Mutations in an antibody Fv modelled against the hydrogenase chaperone HypC/HupF

The starting design was an antibody Fv that sat along a helical stretch of the hydrogenase assembly chaperone HypC/HupF from Bacillota and reached onto the neighbouring strands. All structures and binding effects described here were computational predictions, not measurements.

Target sequence: MCVAYPGRVVSIIGTHGMVDFSGTEVPVNLSMVPAKIGDYVLVHAGMAIQIVEKKEAHDWIDLFKEIEELEKE

Starting design: VH: EVQLVESGGGLVKPGGSLKLSCAASGFTFRLYLMSWVRQTPEKRLEWVAMIGAGGSYTYYPDSVKGRFTISRDNAKNTLYLQMSSLRSEDTAMYYCARAGNPGFYDYWGQGTLVTVSA VL: DIQMTQSPASQSASLGESVTITCLASQTTYRPVAWYQQKPGKSPQLLIYANSILADGVPSRFSGSGSGTKFSFKISSLQAEDFVSYYCQQSSPSSQTFGGGTKLEIK

Predicted starting complex, target first:
């Protein structure tokens, strides 16, 4: 594994940006993709590896949140 | 070790129905996205359905939407595919597949053959 | 719908050579691509996911690259067991499309 579920780019400074994963912002290296603020990105090992279409990103987020809820049981 | 074992394939007439099962073991089934993927006689791979870990989210390509229903029983570690209004182009080997990451299938069963013929 | 055009459909090569297989997406979607190996009579096995990440236990002679519409899969230093079939697959929750496959044959 382990591609994390998509996060939304909220700010960009140079090659890095803050990416929001359902309310938690983390620094991510954005140098490998042409990401813009508002884009969704898949992150692996602190690096954005793919830009994901907004509707598709929401589908992935729903799927992952379901898994997280099931892990708590 | 991870195992996926499909069953329920067979010969059906066009317009008929069939329900496939996939018994899962060796992993925490309820925490994984699961899919059905089929391989036609021409060796083309075609995704058929995906279901979220809890069973609330299902996804289908247009070619089967409205005819096929994916479901799961997490208490029995079993994935299902209910097929109806079957057509000759549905003839294929049907694989049960586990998504290690969503959309990437790291474990596949050996398949169950469905033949749709008059 | 996004179509994946995989080429070549068939490729001959000798042991120790390198080969490259490509998949072209019909649109620029930035969806991740996976690569699978399928031996005769067996189900597919995942080799590469998220464009370039090797699945666990996959030898380093396999590699993947690409973005946008063009994705490449390379086998360096071909071994006897590599002369089988390969498929690409683009991935999204609502649309997953496999390439038509490449049969790799020993020369």
């Amino acid at each position: 594994m382990c591609v994390a579920y998509p996060g939304r780019v909220v700010s960009i400074i140079g090659t890095h940006g803050m990416v929001d994963f359902s309310g938690t912002e983390v620094p991510v290296n954005l140098s490998m993709v042409p990401a813009k603020i508002g884009d969704y990105v898949l992150v692996h090992a602190g690096m954005a590896i793919q830009i994901v279409e907004k509707k598709e990103a929401h589908d992935w987020i729903d799927l992952f949140k379901e898994i997280e809820e099931l892990e708590k049981e | 070790e991870v195992q996926l074992v499909e069953s329920g394939g067979g010969l059906v007439k066009p317009g008929g129905s069939l329900k496939l099962s996939c018994a899962a073991s060796g992993f925490t089934f309820r925490l994984y996205l699961m899919s059905w993927v089929r391989q036609t006689p021409e060796k083309r791979l075609e995704w058929v359905a995906m279901i979220g870990a809890g069973g609330s989210y299902t996804y289908y390509p247009d070619s089967v939407k409205g005819r096929f229903t994916i479901s799961r029983d997490n208490a029995k570690n079993t994935l299902y595919l209910q097929m109806s209004s079957l057509r000759s182009e549905d003839t294929a080997m049907y694989y049960c597949a586990r998504a290690g990451n969503p959309g990437f299938y790291d474990y596949w069963g050996q398949g169950t053959l469905v033949t749709v013929s008059a | 719908d996004i179509q994946m055009t995989q080429s070549p459909a068939s490729q001959s090569a000798s042991l120790g050579e390198s080969v490259t297989i490509t998949c072209l997406a019909s649109q620029t979607t930035y969806r991740p691509v996976a690569w699978y190996q399928q031996k005769p009579g067996k189900s597919p096995q995942l080799l590469i996911y998220a464009n370039s990440i090797l699945a666990d236990g996959v030898p380093s002679r396999f590699s993947g690259s690409g973005s946008g519409t063009k994705f490449s899969f390379k086998i360096s230093s071909l071994q006897a067991e590599d002369f089988v079939s390969y498929y690409c697959q683009q991935s999204s929750p609502s649309s997953q499309t496999f390439g038509g496959g490449t049969k790799l044959e020993i020369k």

Residues are numbered sequentially along each chain; binder residues are labelled VH or VL, and all others belong to the target. VH Leu31, Leu33, Tyr57 and Tyr59 covered the helical surface from Asp62 to Glu71, and the CDR-H2 backbone hydrogen-bonded to Glu66. VH Pro102 and VL Pro93 both met Trp60, VL Arg31 formed a salt bridge with Glu56, and VL Tyr30 and Pro32 lay against the strands. Each mutant was compared with its parent, the best design at that point.

The first mutant, with valine in place of VH Gly100 and phenylalanine in place of VL Tyr49, was predicted to bind worse. The CDR-H3 glycine had grazed Met1, whereas valine found no lasting contact. The framework phenylalanine, lacking tyrosine's hydroxyl, kept Met1 but lost Val3. VH Pro102 also left Phe64, although VL Ser92 gained a hydrogen bond to Glu56. The lost nonpolar contacts may have outweighed that gain, and the starting design was retained.

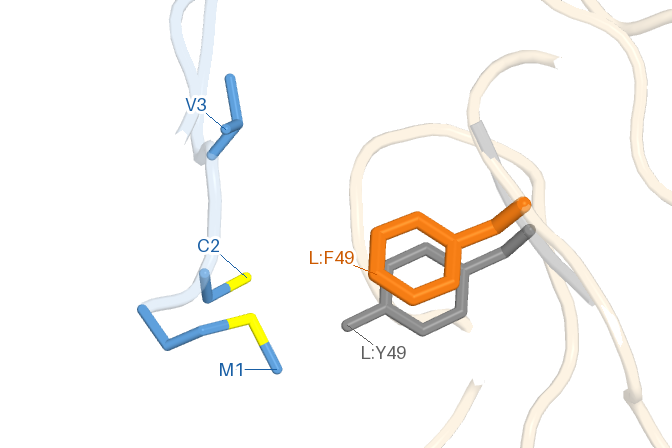
Phenylalanine in place of VL Tyr49 near Met1, Cys2 and Val3, with the old side chain gray, the new one orange and target residues blue. In every panel, a dashed line is a polar contact in that particular model; the description keeps to bonds found in a majority of the models.

Arginine in place of VL Tyr30, in CDR-L1, was predicted to be deleterious. The backbone hydrogen bond to Gln50 and the contact with Ile51 survived, but packing shifted from Gln50 to Val52, and VL Pro93 lost Glu56. A flat ring probably covered this strand better than a flexible, charged chain.

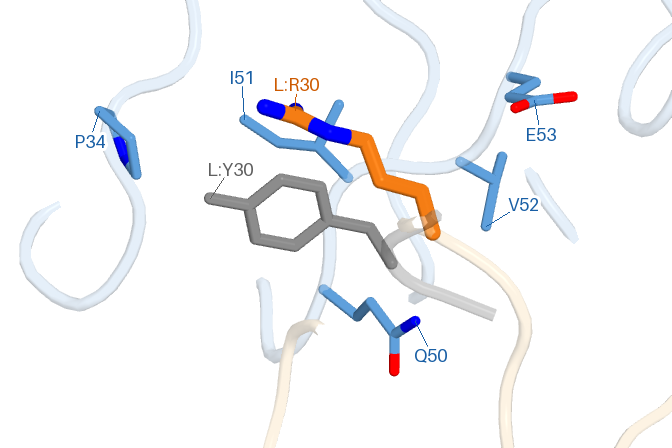
Arginine in place of VL Tyr30 beside Gln50, Ile51, Val52 and Glu53.

Alanine in place of VH Gly54, together with leucine in place of VH Ser56, left computed binding about unchanged. Alanine kept the backbone hydrogen bond to Glu66 and added packing against Glu66 and Leu70. Where serine had only brushed Glu66, leucine rested on it and bonded to it through the backbone. These extra CDR-H2 contacts brought no evident benefit, and the parent was kept.

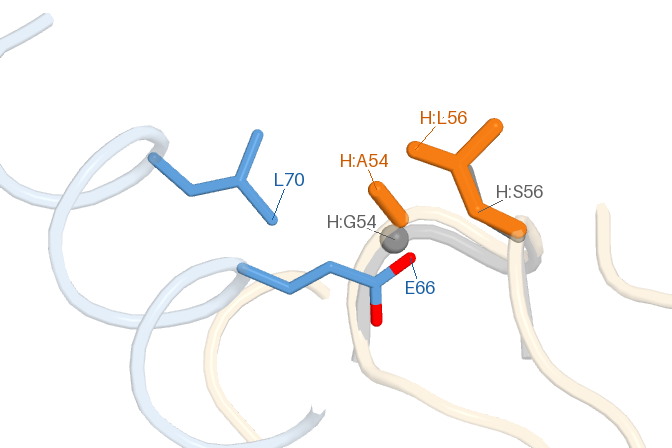
Alanine in place of VH Gly54 and leucine in place of VH Ser56, with Glu66 and Leu70.

A mutant carrying tryptophan in place of VH Tyr57 and asparagine in place of VL Pro93 ranked far lower. The tyrosine had lain across Asp62, Leu63 and Glu66, and the CDR-L3 proline against Glu56, Asp59, Trp60 and Leu63. The mutant could not be placed reliably on the target. Either a bulkier ring or the loss of a rigid, nonpolar proline could have disturbed the fit around Leu63.

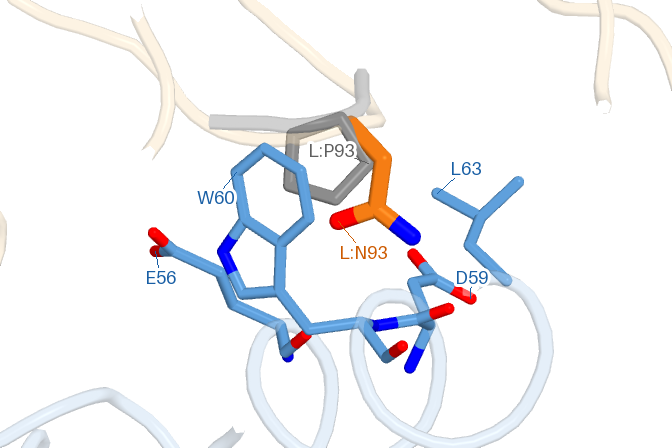
Asparagine in place of VL Pro93, laid onto the parent's pose, with Glu56, Asp59, Trp60 and Leu63.

Phenylalanine in place of VH Leu33, combined with aspartate in place of VL Arg31, was expected to reduce affinity greatly. The CDR-H1 leucine had fitted against Leu63 and Ile67, and the CDR-L1 arginine had paired with Glu56. No dependable complex emerged. Aspartate would set like charges together and phenylalanine might crowd the helix, but the two effects could not be separated.

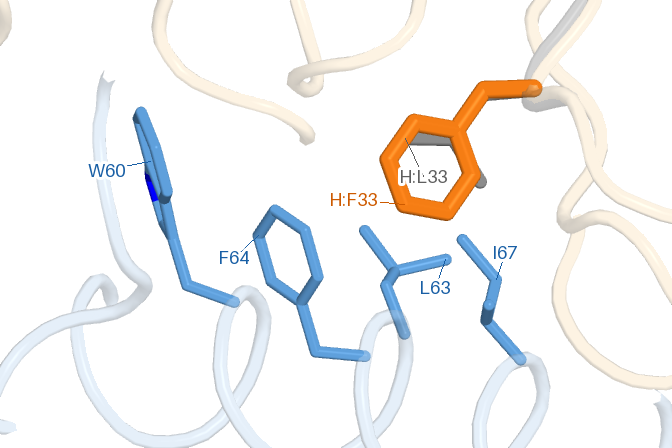
Phenylalanine in place of VH Leu33 near Trp60, Leu63, Phe64 and Ile67.

With arginine in place of VH Gly52, computed binding went down sharply. This CDR-H2 glycine had made only glancing contact with Leu63 and Glu66, and the mutant's position on the target was uncertain. Despite the nearby acidic residues, there was probably too little room for so long a side chain.

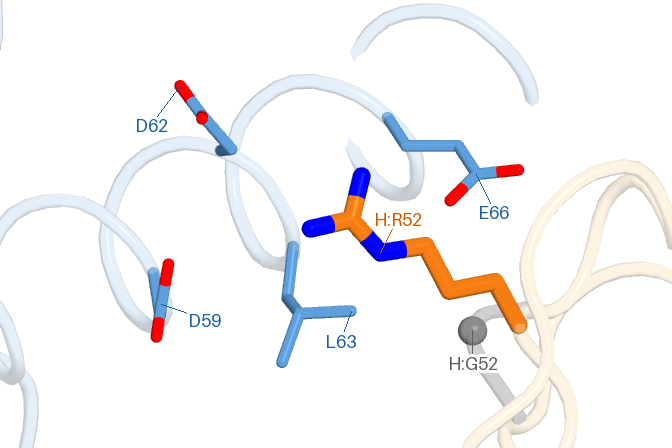
Arginine in place of VH Gly52 near Asp59, Asp62, Leu63 and Glu66.

Leucine in place of VH Gly100, along with tyrosine in place of VL Ser91, was predicted to bind better. The CDR-L3 serine had scarcely reached Glu56 and Trp60, whereas tyrosine packed against Trp60. VH Pro102 gained Leu63, and VL Ser92 and Ser94 hydrogen-bonded to Glu56, although VL Arg31 lost its packing there. The new aromatic contact was the most direct explanation, but the leucine, which had no persistent target contact, may have helped shape CDR-H3. Both mutations were carried forward.

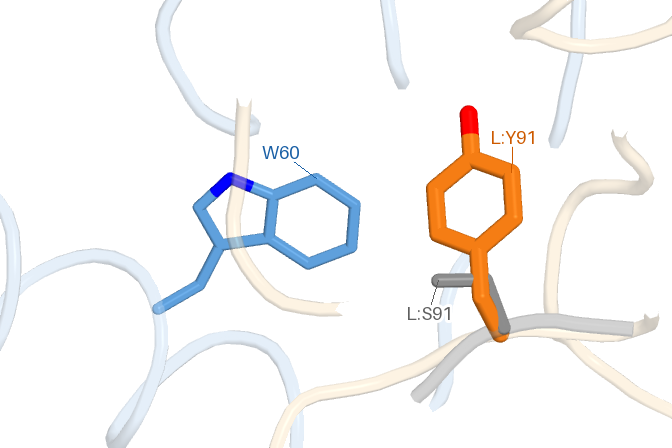
Tyrosine in place of VL Ser91 beside Trp60.

The next mutant, with serine in place of VH Gly54 and glycine in place of VH Tyr59, was predicted to bind much worse. The parent's glycine had bonded to Glu66 through its backbone, and its tyrosine had covered Asp59 and Leu63. The mutant had no well-defined placement. Since alanine had been accommodated at VH position 54, removal of the ring seemed the likelier cause, though this was not isolated.

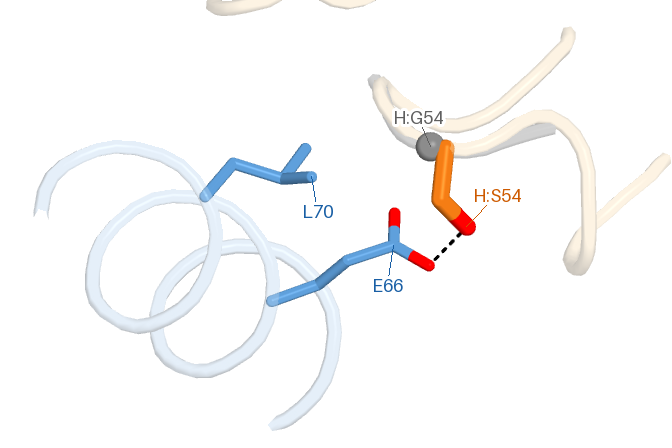
Serine in place of VH Gly54 near Glu66 and Leu70.

Valine in place of VH Tyr59 and aspartate in place of VL Tyr30 were together predicted to be strongly deleterious. Valine no longer reached Asp59 or Leu63, and VH Tyr57 shifted to Asp59, leaving Asp62 and Glu66. In this parent VL Tyr30 had touched Ile51 and Glu53 and shared a backbone hydrogen bond with the latter; aspartate kept only Ile51, perhaps repelled by Glu53. VL Pro32 also lost Leu42, so both chains gave up contacts.

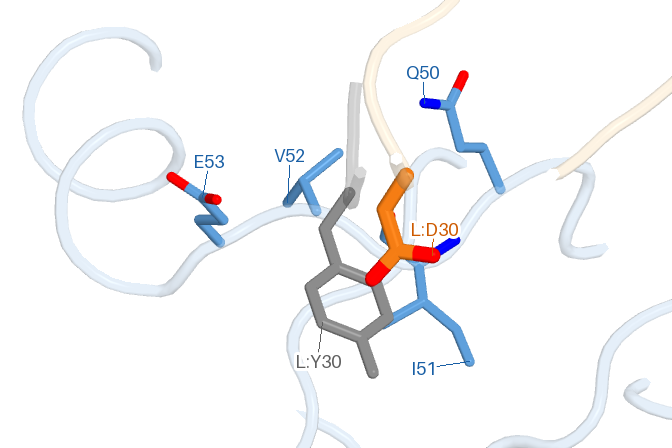
Aspartate in place of VL Tyr30 beside Gln50, Ile51, Val52 and Glu53.

Asparagine in place of VL Tyr91, with proline in place of VL Ser94, ranked far below the parent. The tyrosine had rested on Trp60, and the serine had bonded to Glu56 through both backbone and side chain. The resulting complex was too uncertain to interpret. Asparagine offers no aromatic face, and proline has neither a backbone NH nor a hydroxyl, so either could have undone the CDR-L3 contacts.

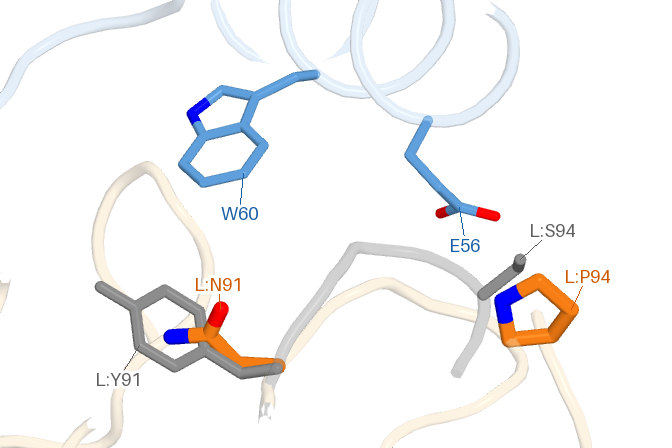
Asparagine in place of VL Tyr91 and proline in place of VL Ser94, laid onto the parent's pose, with Glu56 and Trp60.

Arginine in place of VL Pro93 was expected to reduce affinity severely. Proline had nestled among Glu56, Asp59, Trp60 and Leu63, and without it no trustworthy binding mode was found. Together with the earlier asparagine mutant, this suggested that a compact, rigid ring mattered more here than polarity or complementary charge.

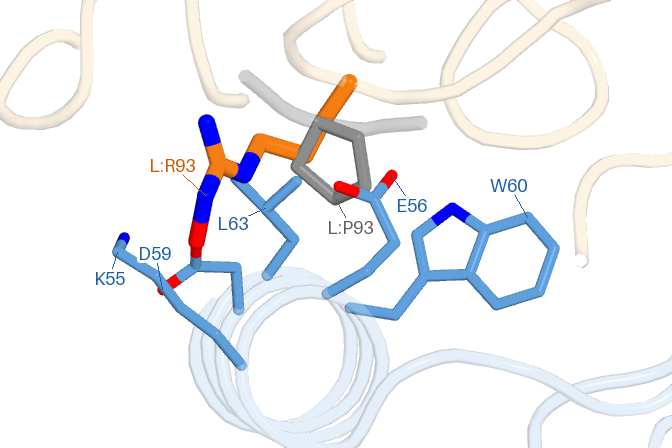
Arginine in place of VL Pro93 among Lys55, Glu56, Asp59, Trp60 and Leu63.

Computed binding went down with tyrosine in place of VH Asn101 and serine in place of VL Tyr30. The CDR-H3 asparagine had lightly touched Cys2 to Ala4, Trp60 and Phe64, and tyrosine packed against Cys2 and Phe64. Serine kept Ile51 and a backbone hydrogen bond to Glu53, but not the packing on Glu53. VL Pro32 lost Leu42 and Trp60, and VL Pro93 lost Glu56. These VL losses may have outweighed the VH gain.

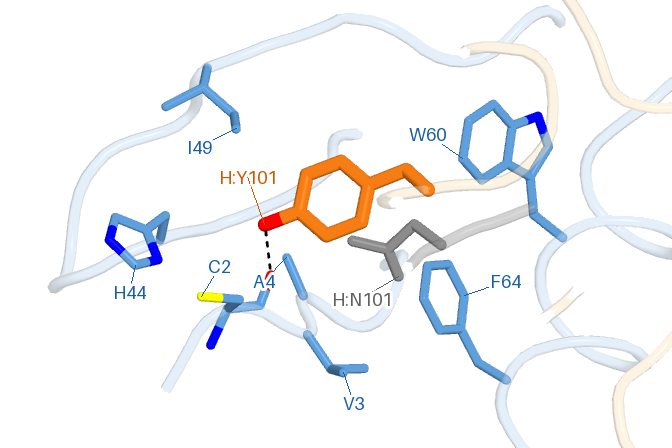
Tyrosine in place of VH Asn101 near Cys2, Val3, Trp60 and Phe64.

Serine in place of VH Gly52 was predicted to be beneficial. It hydrogen-bonded to Glu66, which glycine had only skimmed, and VH Ser56 now bonded to the same glutamate through backbone and side chain. VL Ile53 gained Ile49, while VH Tyr57 lost Asp62. A small hydroxyl donor apparently fitted where arginine had not, and this mutant became the parent.

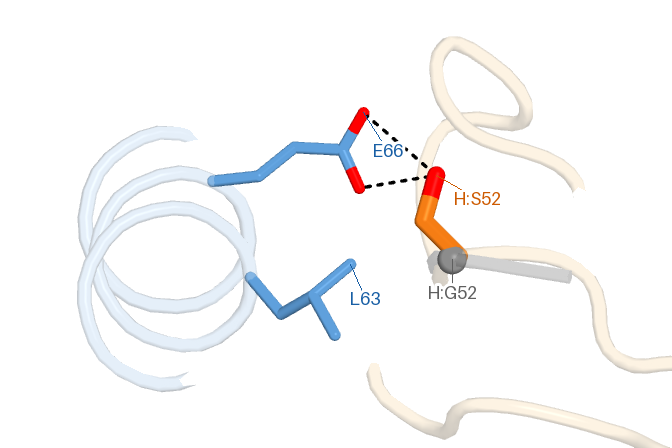
Serine in place of VH Gly52 beside Leu63 and Glu66.

Alanine in place of VH Gly54, now paired with glutamine in place of VH Phe104, was expected to enhance affinity. Alanine again preserved the backbone bond to Glu66 while its methyl group met Glu66 and Leu70. Neither residue at VH position 104, in CDR-H3, held a target contact. Because the earlier alanine mutant had been neutral, with a different accompanying mutation and parent, the gain could not be assigned to alanine alone. Both mutations were kept.

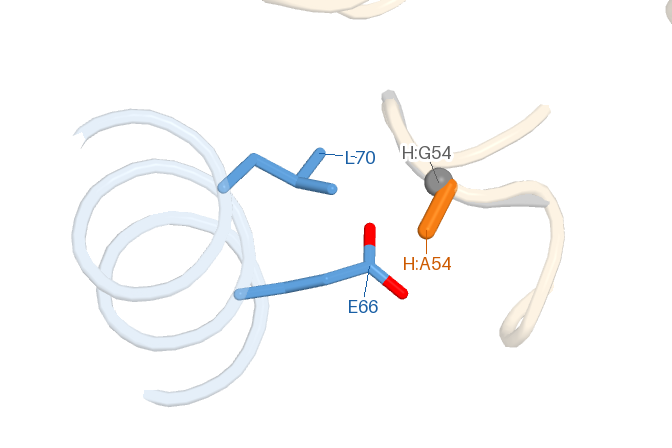
Alanine in place of VH Gly54 beside Glu66 and Leu70.

Lysine in place of VH Pro102 ranked far lower. The CDR-H3 proline had sat against Trp60 and Leu63, whereas lysine only grazed Trp60. VH Asn101 lost its hydrogen bond and packing with Trp60, and VL Tyr30 lost Val52. A flexible, charged residue probably suited neither this hydrophobic patch nor the loop's shape, and the parent was retained.

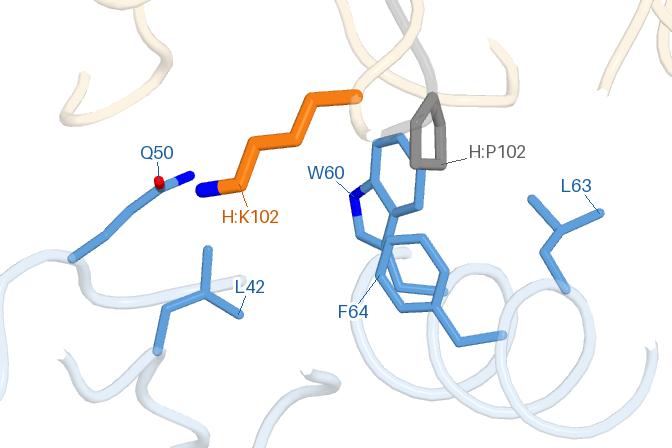
Lysine in place of VH Pro102 near Trp60, Leu63 and Phe64.

The best design carried VH Ser52, Ala54, Leu100 and Gln104 and VL Tyr91. It was predicted to bind far better than the starting design, with a confidently modelled interface.

Final design: VH: EVQLVESGGGLVKPGGSLKLSCAASGFTFRLYLMSWVRQTPEKRLEWVAMISAAGSYTYYPDSVKGRFTISRDNAKNTLYLQMSSLRSEDTAMYYCARALNPGQYDYWGQGTLVTVSA VL: DIQMTQSPASQSASLGESVTITCLASQTTYRPVAWYQQKPGKSPQLLIYANSILADGVPSRFSGSGSGTKFSFKISSLQAEDFVSYYCQQYSPSSQTFGGGTKLEIK

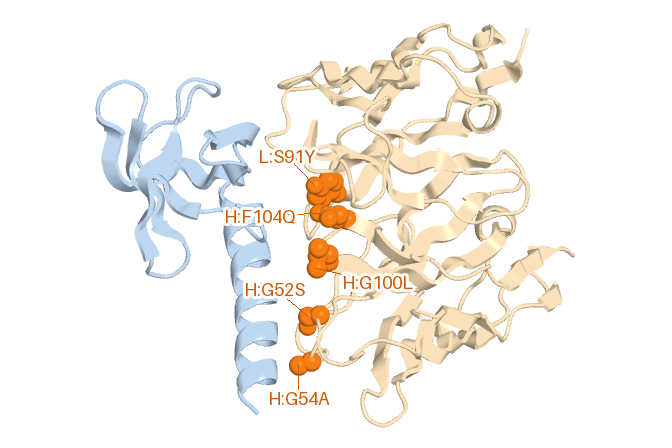
The final complex, with the target pale blue, the binder pale orange and side chains that differ from the start as orange spheres.

Overall, the predictions favored rings around the hydrophobic Trp60 and Leu63: prolines at VL 93 and VH 102 and, on evidence from paired mutations, tyrosines at VL 91 and VH 57 and 59. They favored hydrogen-bond donors at the flanking glutamates, with VH Ser52 and Ser56 at Glu66, and VL Ser92, Ser94 and the positively charged Arg31 at Glu56. A small alanine at VH 54 fitted beside Leu70, and every mutant lacking VL Tyr30, near Ile51, ranked lower. The predictions argued against long charged side chains at VH 52, VH 102 and VL 93 despite the acidic surroundings, and, less conclusively, against shrinking the interface tyrosines or placing aspartate in CDR-L1.